Fitting a minibinder to an AIG1-type G domain

A protein surface that mixes charged and greasy side chains poses an awkward problem: a binder has to cover the nonpolar patches without stranding polar groups away from water. The site here has that mixture, with glutamates lying near alanine, valine and phenylalanine. It belongs to an AIG1-type G domain-containing protein from Ovalentaria, and the sequence may be just one domain of that protein.

Target sequence: MPNDFKFFVRLVLLGLSGSGKSAAGNTILGQAMFESNSESFTAATQKCEKKKAMVDGKRVSVVDTPDWFNSEQTPDEVRAQISSCIALSSPGPHAFLLCVPLDQPAKTELQALSALAKVFGPEAVQKHTMVLFTYADRLRESGKAGGKSVEEYIASQRGDLVKLVEKCTDRFHVMEKGQGWRQKKNVAELLEKVEQTVKEAGGQCYSSPAFQEVEDRVRQRQLEIVREKKGIKQETALQAGLVGAWRGGGGKKHYL

Starting binder, 63 residues: MSFIERIRARLRRFRRDLRSSRAAEALERLLRTGKEPTTLREKAEFYQLLRRVEREARRAARR

Nothing here is measured in a lab: the structures are computed, and each effect is judged by how a prediction rates the interface.

The starting binder meets the target mainly through its third helix, with L40, R41, K43, A44, Y47, Q48 and R51, plus T39 in the preceding loop. Opposite them lie the target's helical residues E151, E152, I154, A155, V162 and V165, its strand residue F172, and loop residues including K148 and D170. Each mutant carries one swap in the binder and is compared with the current lead, the best design up to that point.

1. What does R41→L do, near the start of helix 3? It makes a better predicted binder. The arginine hydrogen-bonds to the backbone of target A155 and rests against V162, whereas leucine simply packs on A155. A backbone hydrogen bond from binder Q48 to target E152 also goes. Since the mutant improves despite losing polar contacts, a compact nonpolar side chain probably suits this greasy spot better than a long charged one. The swap is kept, and this mutant becomes the current lead.

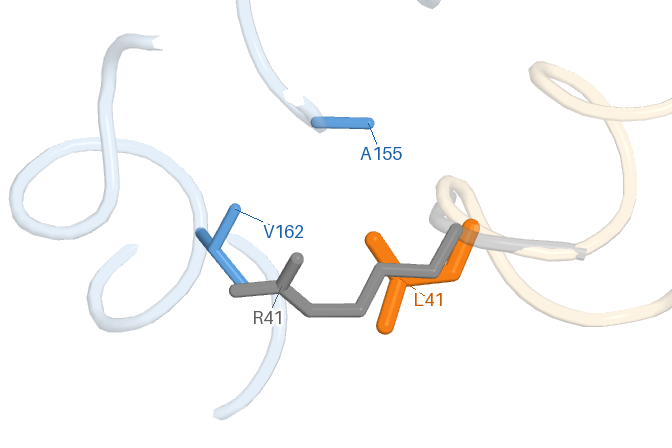
R41→L beside target A155 and V162, with the old side chain in gray, the new one in orange and target residues in blue. Each close-up shows one of several predicted models, with close polar atoms joined by dashes; the text follows the consensus of the predictions, so the two can differ.

2. How does R51→E, a charge reversal further along helix 3, fare? The score is essentially unchanged. Arginine lies against target K148 and forms a salt bridge with E152, while glutamate finds no steady partner. The binder shifts: L41 picks up target V165 and E166, and L40 gains a backbone hydrogen bond to E151, but L40 leaves A155 and V165, and T39 leaves D170. These gains and losses may simply cancel. The current lead stays.

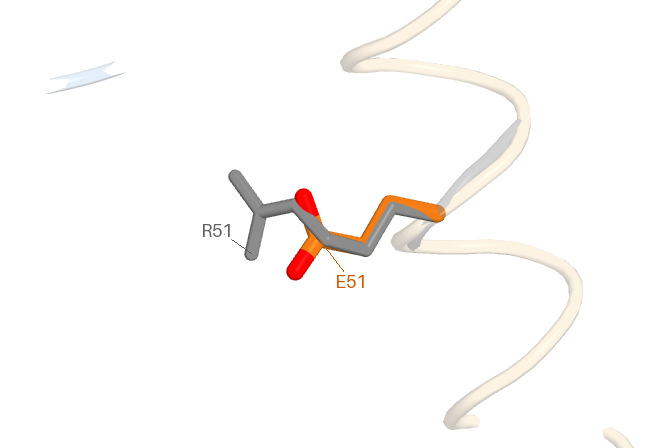
R51→E, with the old binder laid onto the new pose and no target residue close enough to draw.

3. What follows from L40→A, at the beginning of helix 3? Predicted affinity falls steeply. The leucine nestles among target E151, I154, A155, V165 and F172, and its backbone hydrogen-bonds to D170. With alanine, the prediction cannot place the binder with confidence. A methyl group cannot fill the space of a leucine, so the likely reading is that L40 is a hydrophobic anchor for the whole interface. Leucine is retained.

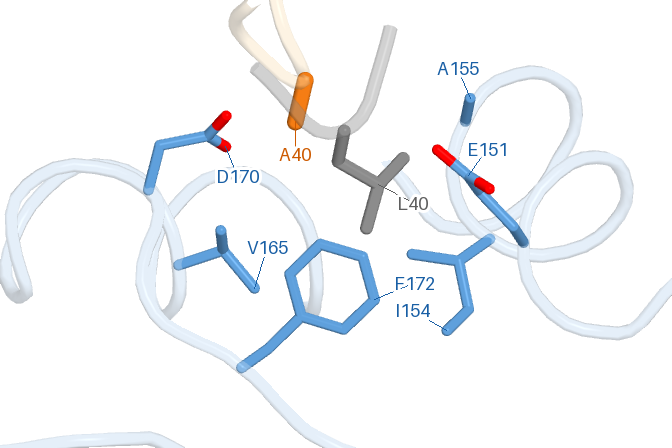
L40→A among target E151, I154, A155, V165, D170 and F172.

4. Where does Y47→R, in helix 3, leave the design? It is inferior by the score. Tyrosine packs on target S149, E151 and E152. Arginine keeps S149 and E152 and turns the E151 contact into a salt bridge, while binder R51 gains packing on E152. That looks attractive beside two acids, but an exposed salt bridge competes with water and may not repay the loss of a broad, rigid ring. The swap is dropped.

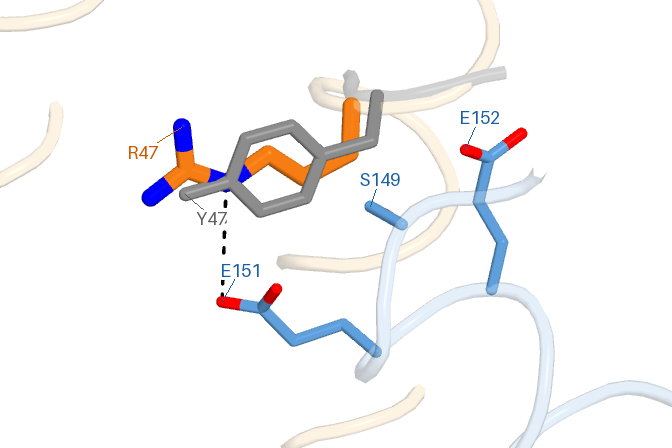
Y47→R with target S149, E151 and E152.

5. What is the effect of M1→N, at the binder's N-terminus? The mutant scores level with the current lead. Methionine only grazes target E192, and asparagine has no lasting contact. The backbone hydrogen bond from binder Q48 to target E152 returns, with no evident benefit. A loose end so lightly engaged probably contributes little, and the swap is not carried forward.

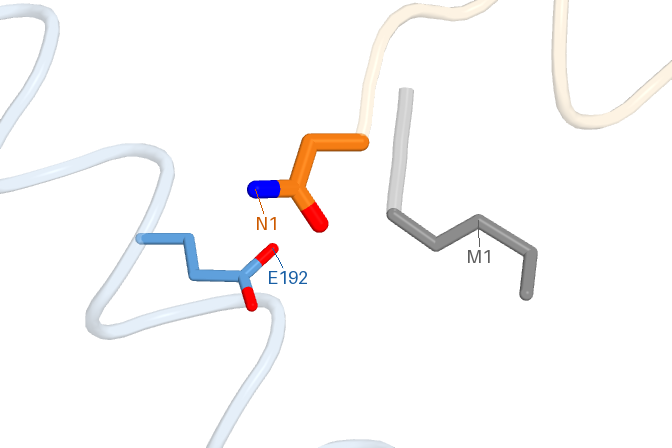
M1→N near target E192.

6. How does the design respond to A44→R, in helix 3? Predicted affinity rises. Alanine touches only target E151, whereas arginine reaches A155 and V162 and hydrogen-bonds to the A155 backbone, much as R41 does in the starting design. The binder also repositions. Its R10 forms a salt bridge with target E152, K43 forms one with E151, and Y47 hydrogen-bonds to E151. In exchange, L40 leaves I154, L41 leaves A155 and K43 leaves F172. The gain plausibly reflects both the arginine's own contacts and the charge pairing in the new pose. The current lead is now R41→L + A44→R.

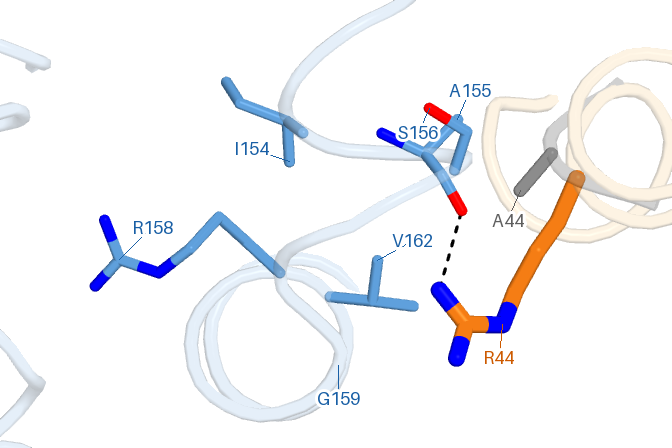
A44→R, with the old binder laid onto the new pose, near target I154, A155, S156, R158, G159 and V162.

7. What does R51→E do in this background? It scores on a par with the current lead. R51 now rests on target Q157. Glutamate hydrogen-bonds to that residue and makes a salt bridge with K148, while the contact with target V162 passes from binder R44 to L41. The new polar pairs bring no net gain, perhaps because water serves these groups about as well. Arginine stays.

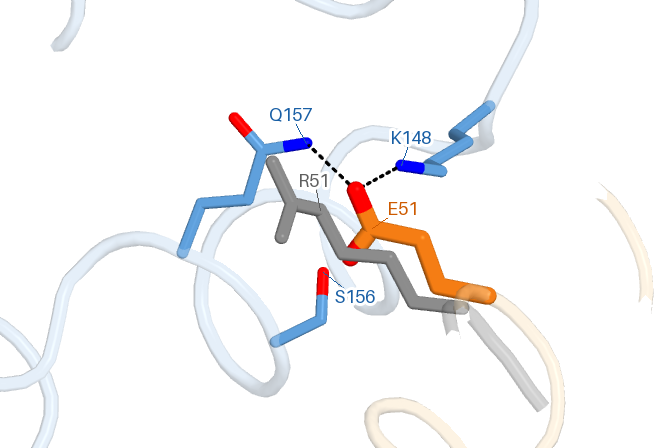
R51→E with target K148, S156 and Q157.

8. What comes of R44→Y, in helix 3? The mutant is a far poorer predicted binder. Arginine packs on target A155 and V162 and bonds to the A155 backbone, but with tyrosine no reliable binding arrangement emerges. Tyrosine can also donate a hydrogen bond, yet its stiff ring presumably cannot follow the path of a slender, flexible arginine. The swap is discarded.

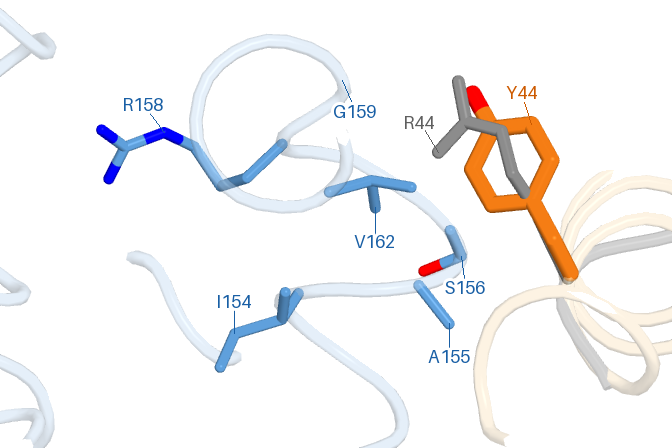
R44→Y, with the mutant laid onto the earlier pose, near target I154, A155, S156, R158, G159 and V162.

9. How does Q48→R, one turn further along helix 3, compare? It is superior by the score. Glutamine and arginine both pack on target S156, so the direct contact does not explain the difference. Elsewhere, binder L41 gains packing on target V162 and E166, and Y47 loses its hydrogen bond to E151. Closer seating of L41, or extra positive charge near an acidic surface, could be responsible. The current lead becomes R41→L + A44→R + Q48→R.

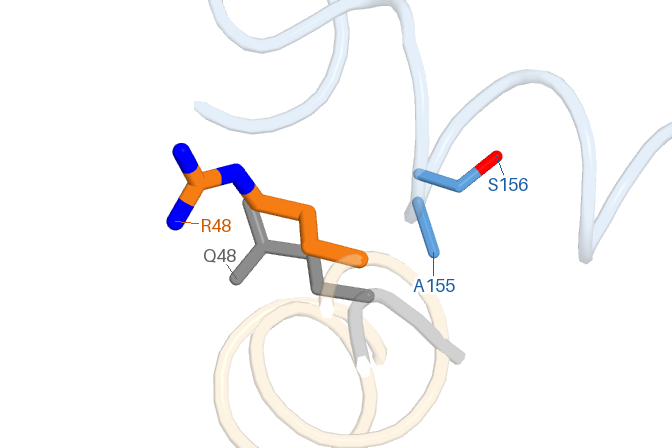
Q48→R beside target A155 and S156.

10. What happens with R44→M, in helix 3? This mutant scores below the current lead. Methionine still reaches target V162, but gives up both the packing on A155 and the hydrogen bond to its backbone. Binder Y47 regains its bond to target E151. Methionine mimics arginine's flexible stalk without its charged, hydrogen-bonding tip, which suggests that the tip matters. R44 stays.

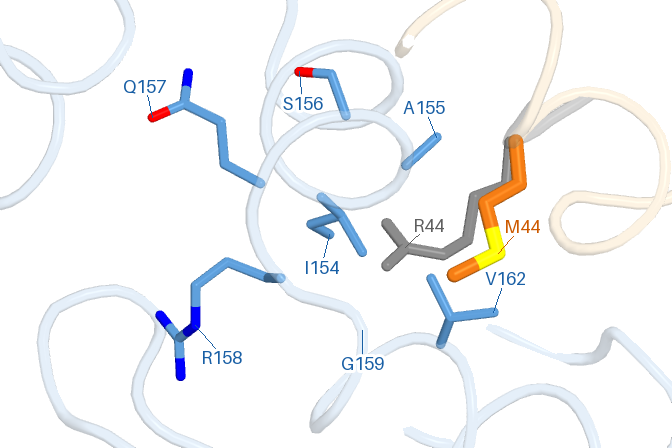
R44→M near the target's I154 to G159 stretch and V162.

11. And R44→I, at the same position? Predicted affinity falls sharply. In place of arginine's hold on target A155 and V162, isoleucine merely brushes E151, E152 and A155, and the binder adopts a different pose. A short, branched side chain seems to offer neither the reach nor the hydrogen bond. Taken with alanine, tyrosine and methionine, this points to a need for length, flexibility and a polar tip together. The swap is set aside.

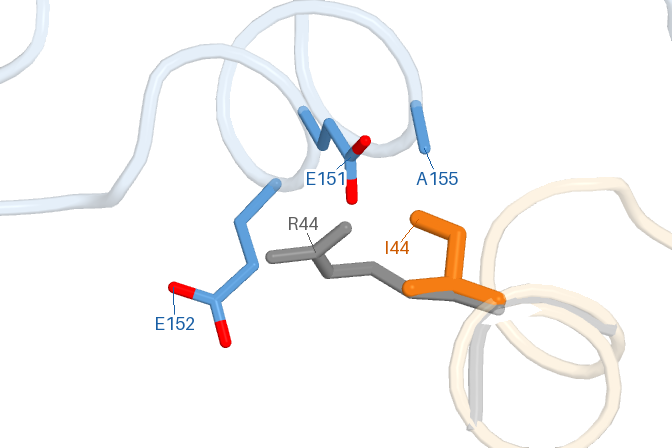
R44→I, with the old binder laid onto the new pose, near target E151, E152 and A155.

12. What does R10→A do, over in helix 1? The result is far inferior by the score. R10 forms a salt bridge with target E152, although it also sits near the like charge of K148. Alanine holds on to neither. Helix 3 loosens too: R44 leaves target V162, and Y47 and R48 both leave S156, though Y47 recovers its hydrogen bond to E151. The salt bridge may therefore help steady the main binding helix. R10 is kept.

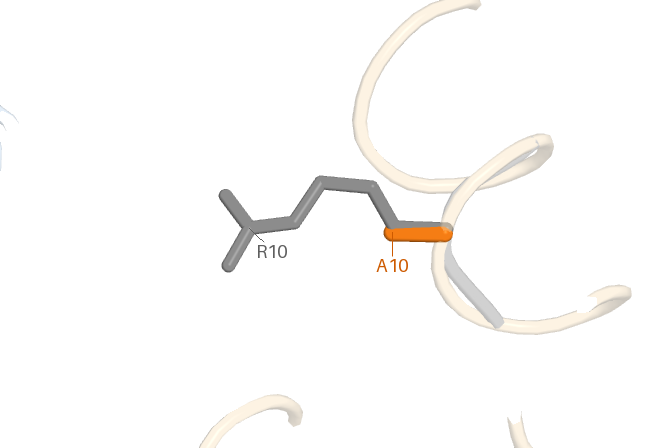
R10→A, with the old binder laid onto the new pose and no target residue within drawing range.

13. How does R10→D fare in that same helix? It gives a poorer predicted binder. Aspartate might in principle pair with target K148, but it makes no steady contact, and the E152 salt bridge is lost. Binder Y47 again bonds to target E151. The missing bridge is the likely cost in both swaps here. Aspartate does less harm than alanine, which charge pairing with E152 cannot explain, although the helix 3 packing does survive this time. The current lead stands.

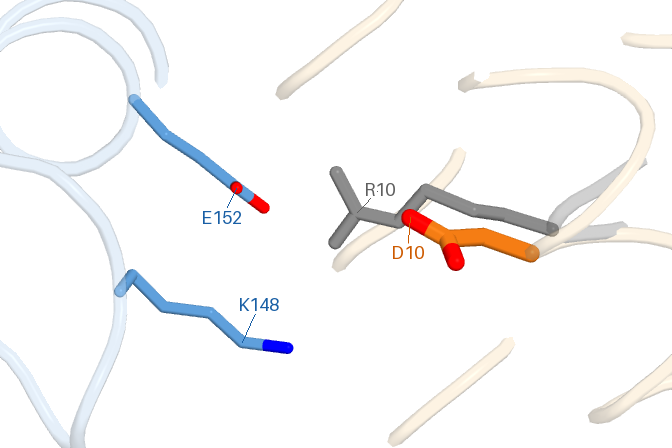
R10→D with target K148 and E152.

14. What results from T39→R, in the loop before helix 3? The mutant scores far below the current lead. Threonine packs on target D170, so arginine might seem a natural partner, yet the prediction no longer settles on a dependable complex. A long side chain may crowd the approach of neighbouring L40. Threonine also often caps the start of a helix, a role that arginine fills poorly. Either explanation is tentative, and T39 remains.

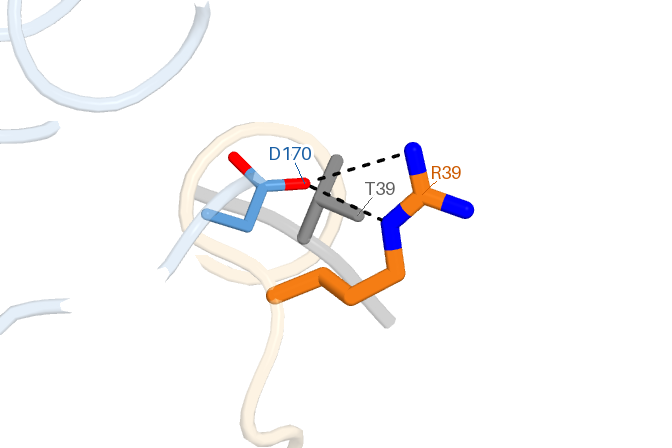
T39→R next to target D170.

15. What does R51→E do with R48 now in place? Predicted affinity falls. Arginine rests on target Q157, while glutamate forms a salt bridge with K148 and hydrogen bonds with S156 and Q157. Binder L41 loses its packing on target E166. The contacts do not clearly explain why a swap that is neutral in two earlier backgrounds is costly here. In none of the three does it help, even where it adds polar bonds, so R51 is retained.

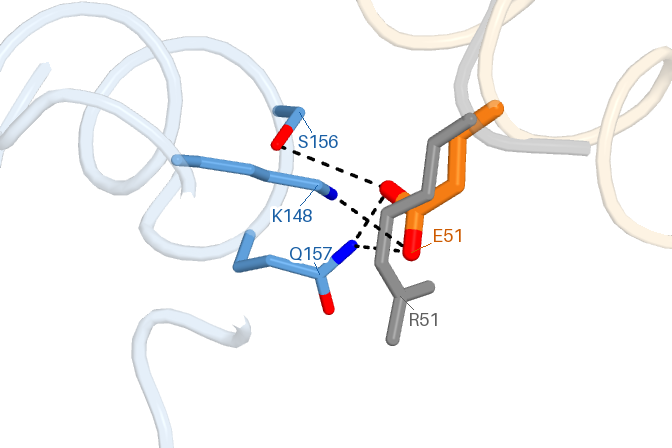
R51→E alongside target K148, S156 and Q157.

16. What about R58→N, toward the far end of helix 3? The score holds about steady. Neither arginine nor asparagine keeps a contact with the target, so this position probably lies outside the working interface. The swap is not adopted.

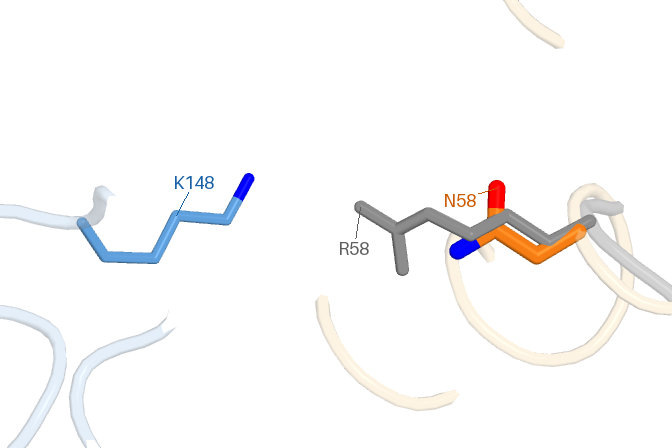
R58→N, with target K148 drawn.

17. How does Y47→V, in helix 3, turn out? It is a much poorer predicted binder. In the current lead, the tyrosine lies across target E152, A155 and S156, and with valine the binder's placement becomes uncertain. Valine is much smaller and is less at home in a helix. Since arginine also falls short here in an earlier background, the broad aromatic face is probably what counts. Tyrosine stays.

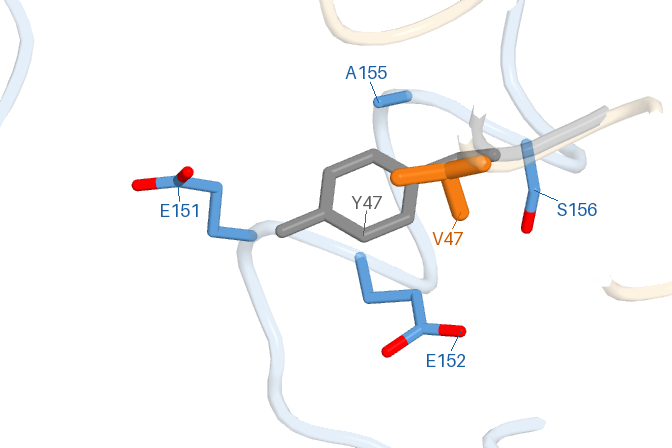
Y47→V, with the mutant laid onto the earlier pose, near target E151, E152, A155 and S156.

The best design overall is the mutant from step 9, R41→L + A44→R + Q48→R. It scores far above the starting binder, and its interface is predicted with confidence.

Final binder: MSFIERIRARLRRFRRDLRSSRAAEALERLLRTGKEPTTLLEKREFYRLLRRVEREARRAARR

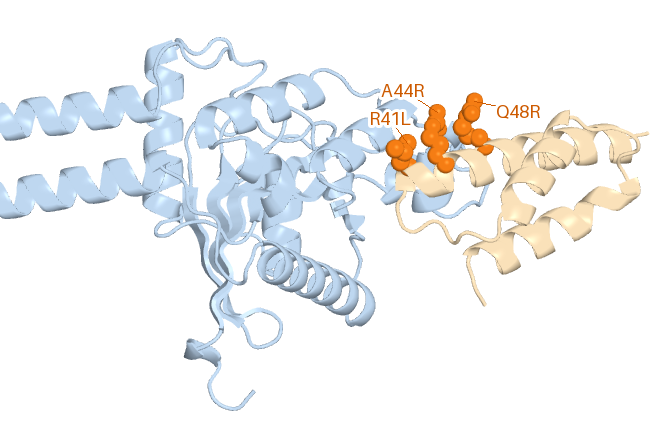
The whole final complex, with the target in pale blue, the binder in pale orange and the side chains changed from the start as orange spheres.

For this target, the predictions favor a hydrophobic anchor with well-placed arginines around it. Binder position 40 needs a substantial nonpolar side chain, here leucine, against target A155, V162, V165 and F172, with a second leucine at 41 on V162 and E166. Position 44 does best with arginine, which reaches the A155 backbone. Position 47 favors tyrosine's ring over E152, A155 and S156, and position 48 prefers arginine to glutamine. From helix 1, R10 supplies a salt bridge to target E152, while threonine suits position 39 beside D170. Binder K43 and E54 pair with target E151 and K148 in the final model, but neither is tested by a swap.

The predictions argue against shrinking L40 or Y47, replacing R10 or R44, and placing arginine at 39 or 47. Glutamate at 51 offers nothing, and the swaps at 1 and 58 make little difference. An added salt bridge is not enough in itself to raise predicted affinity, especially when it costs a side chain that already fits the surface.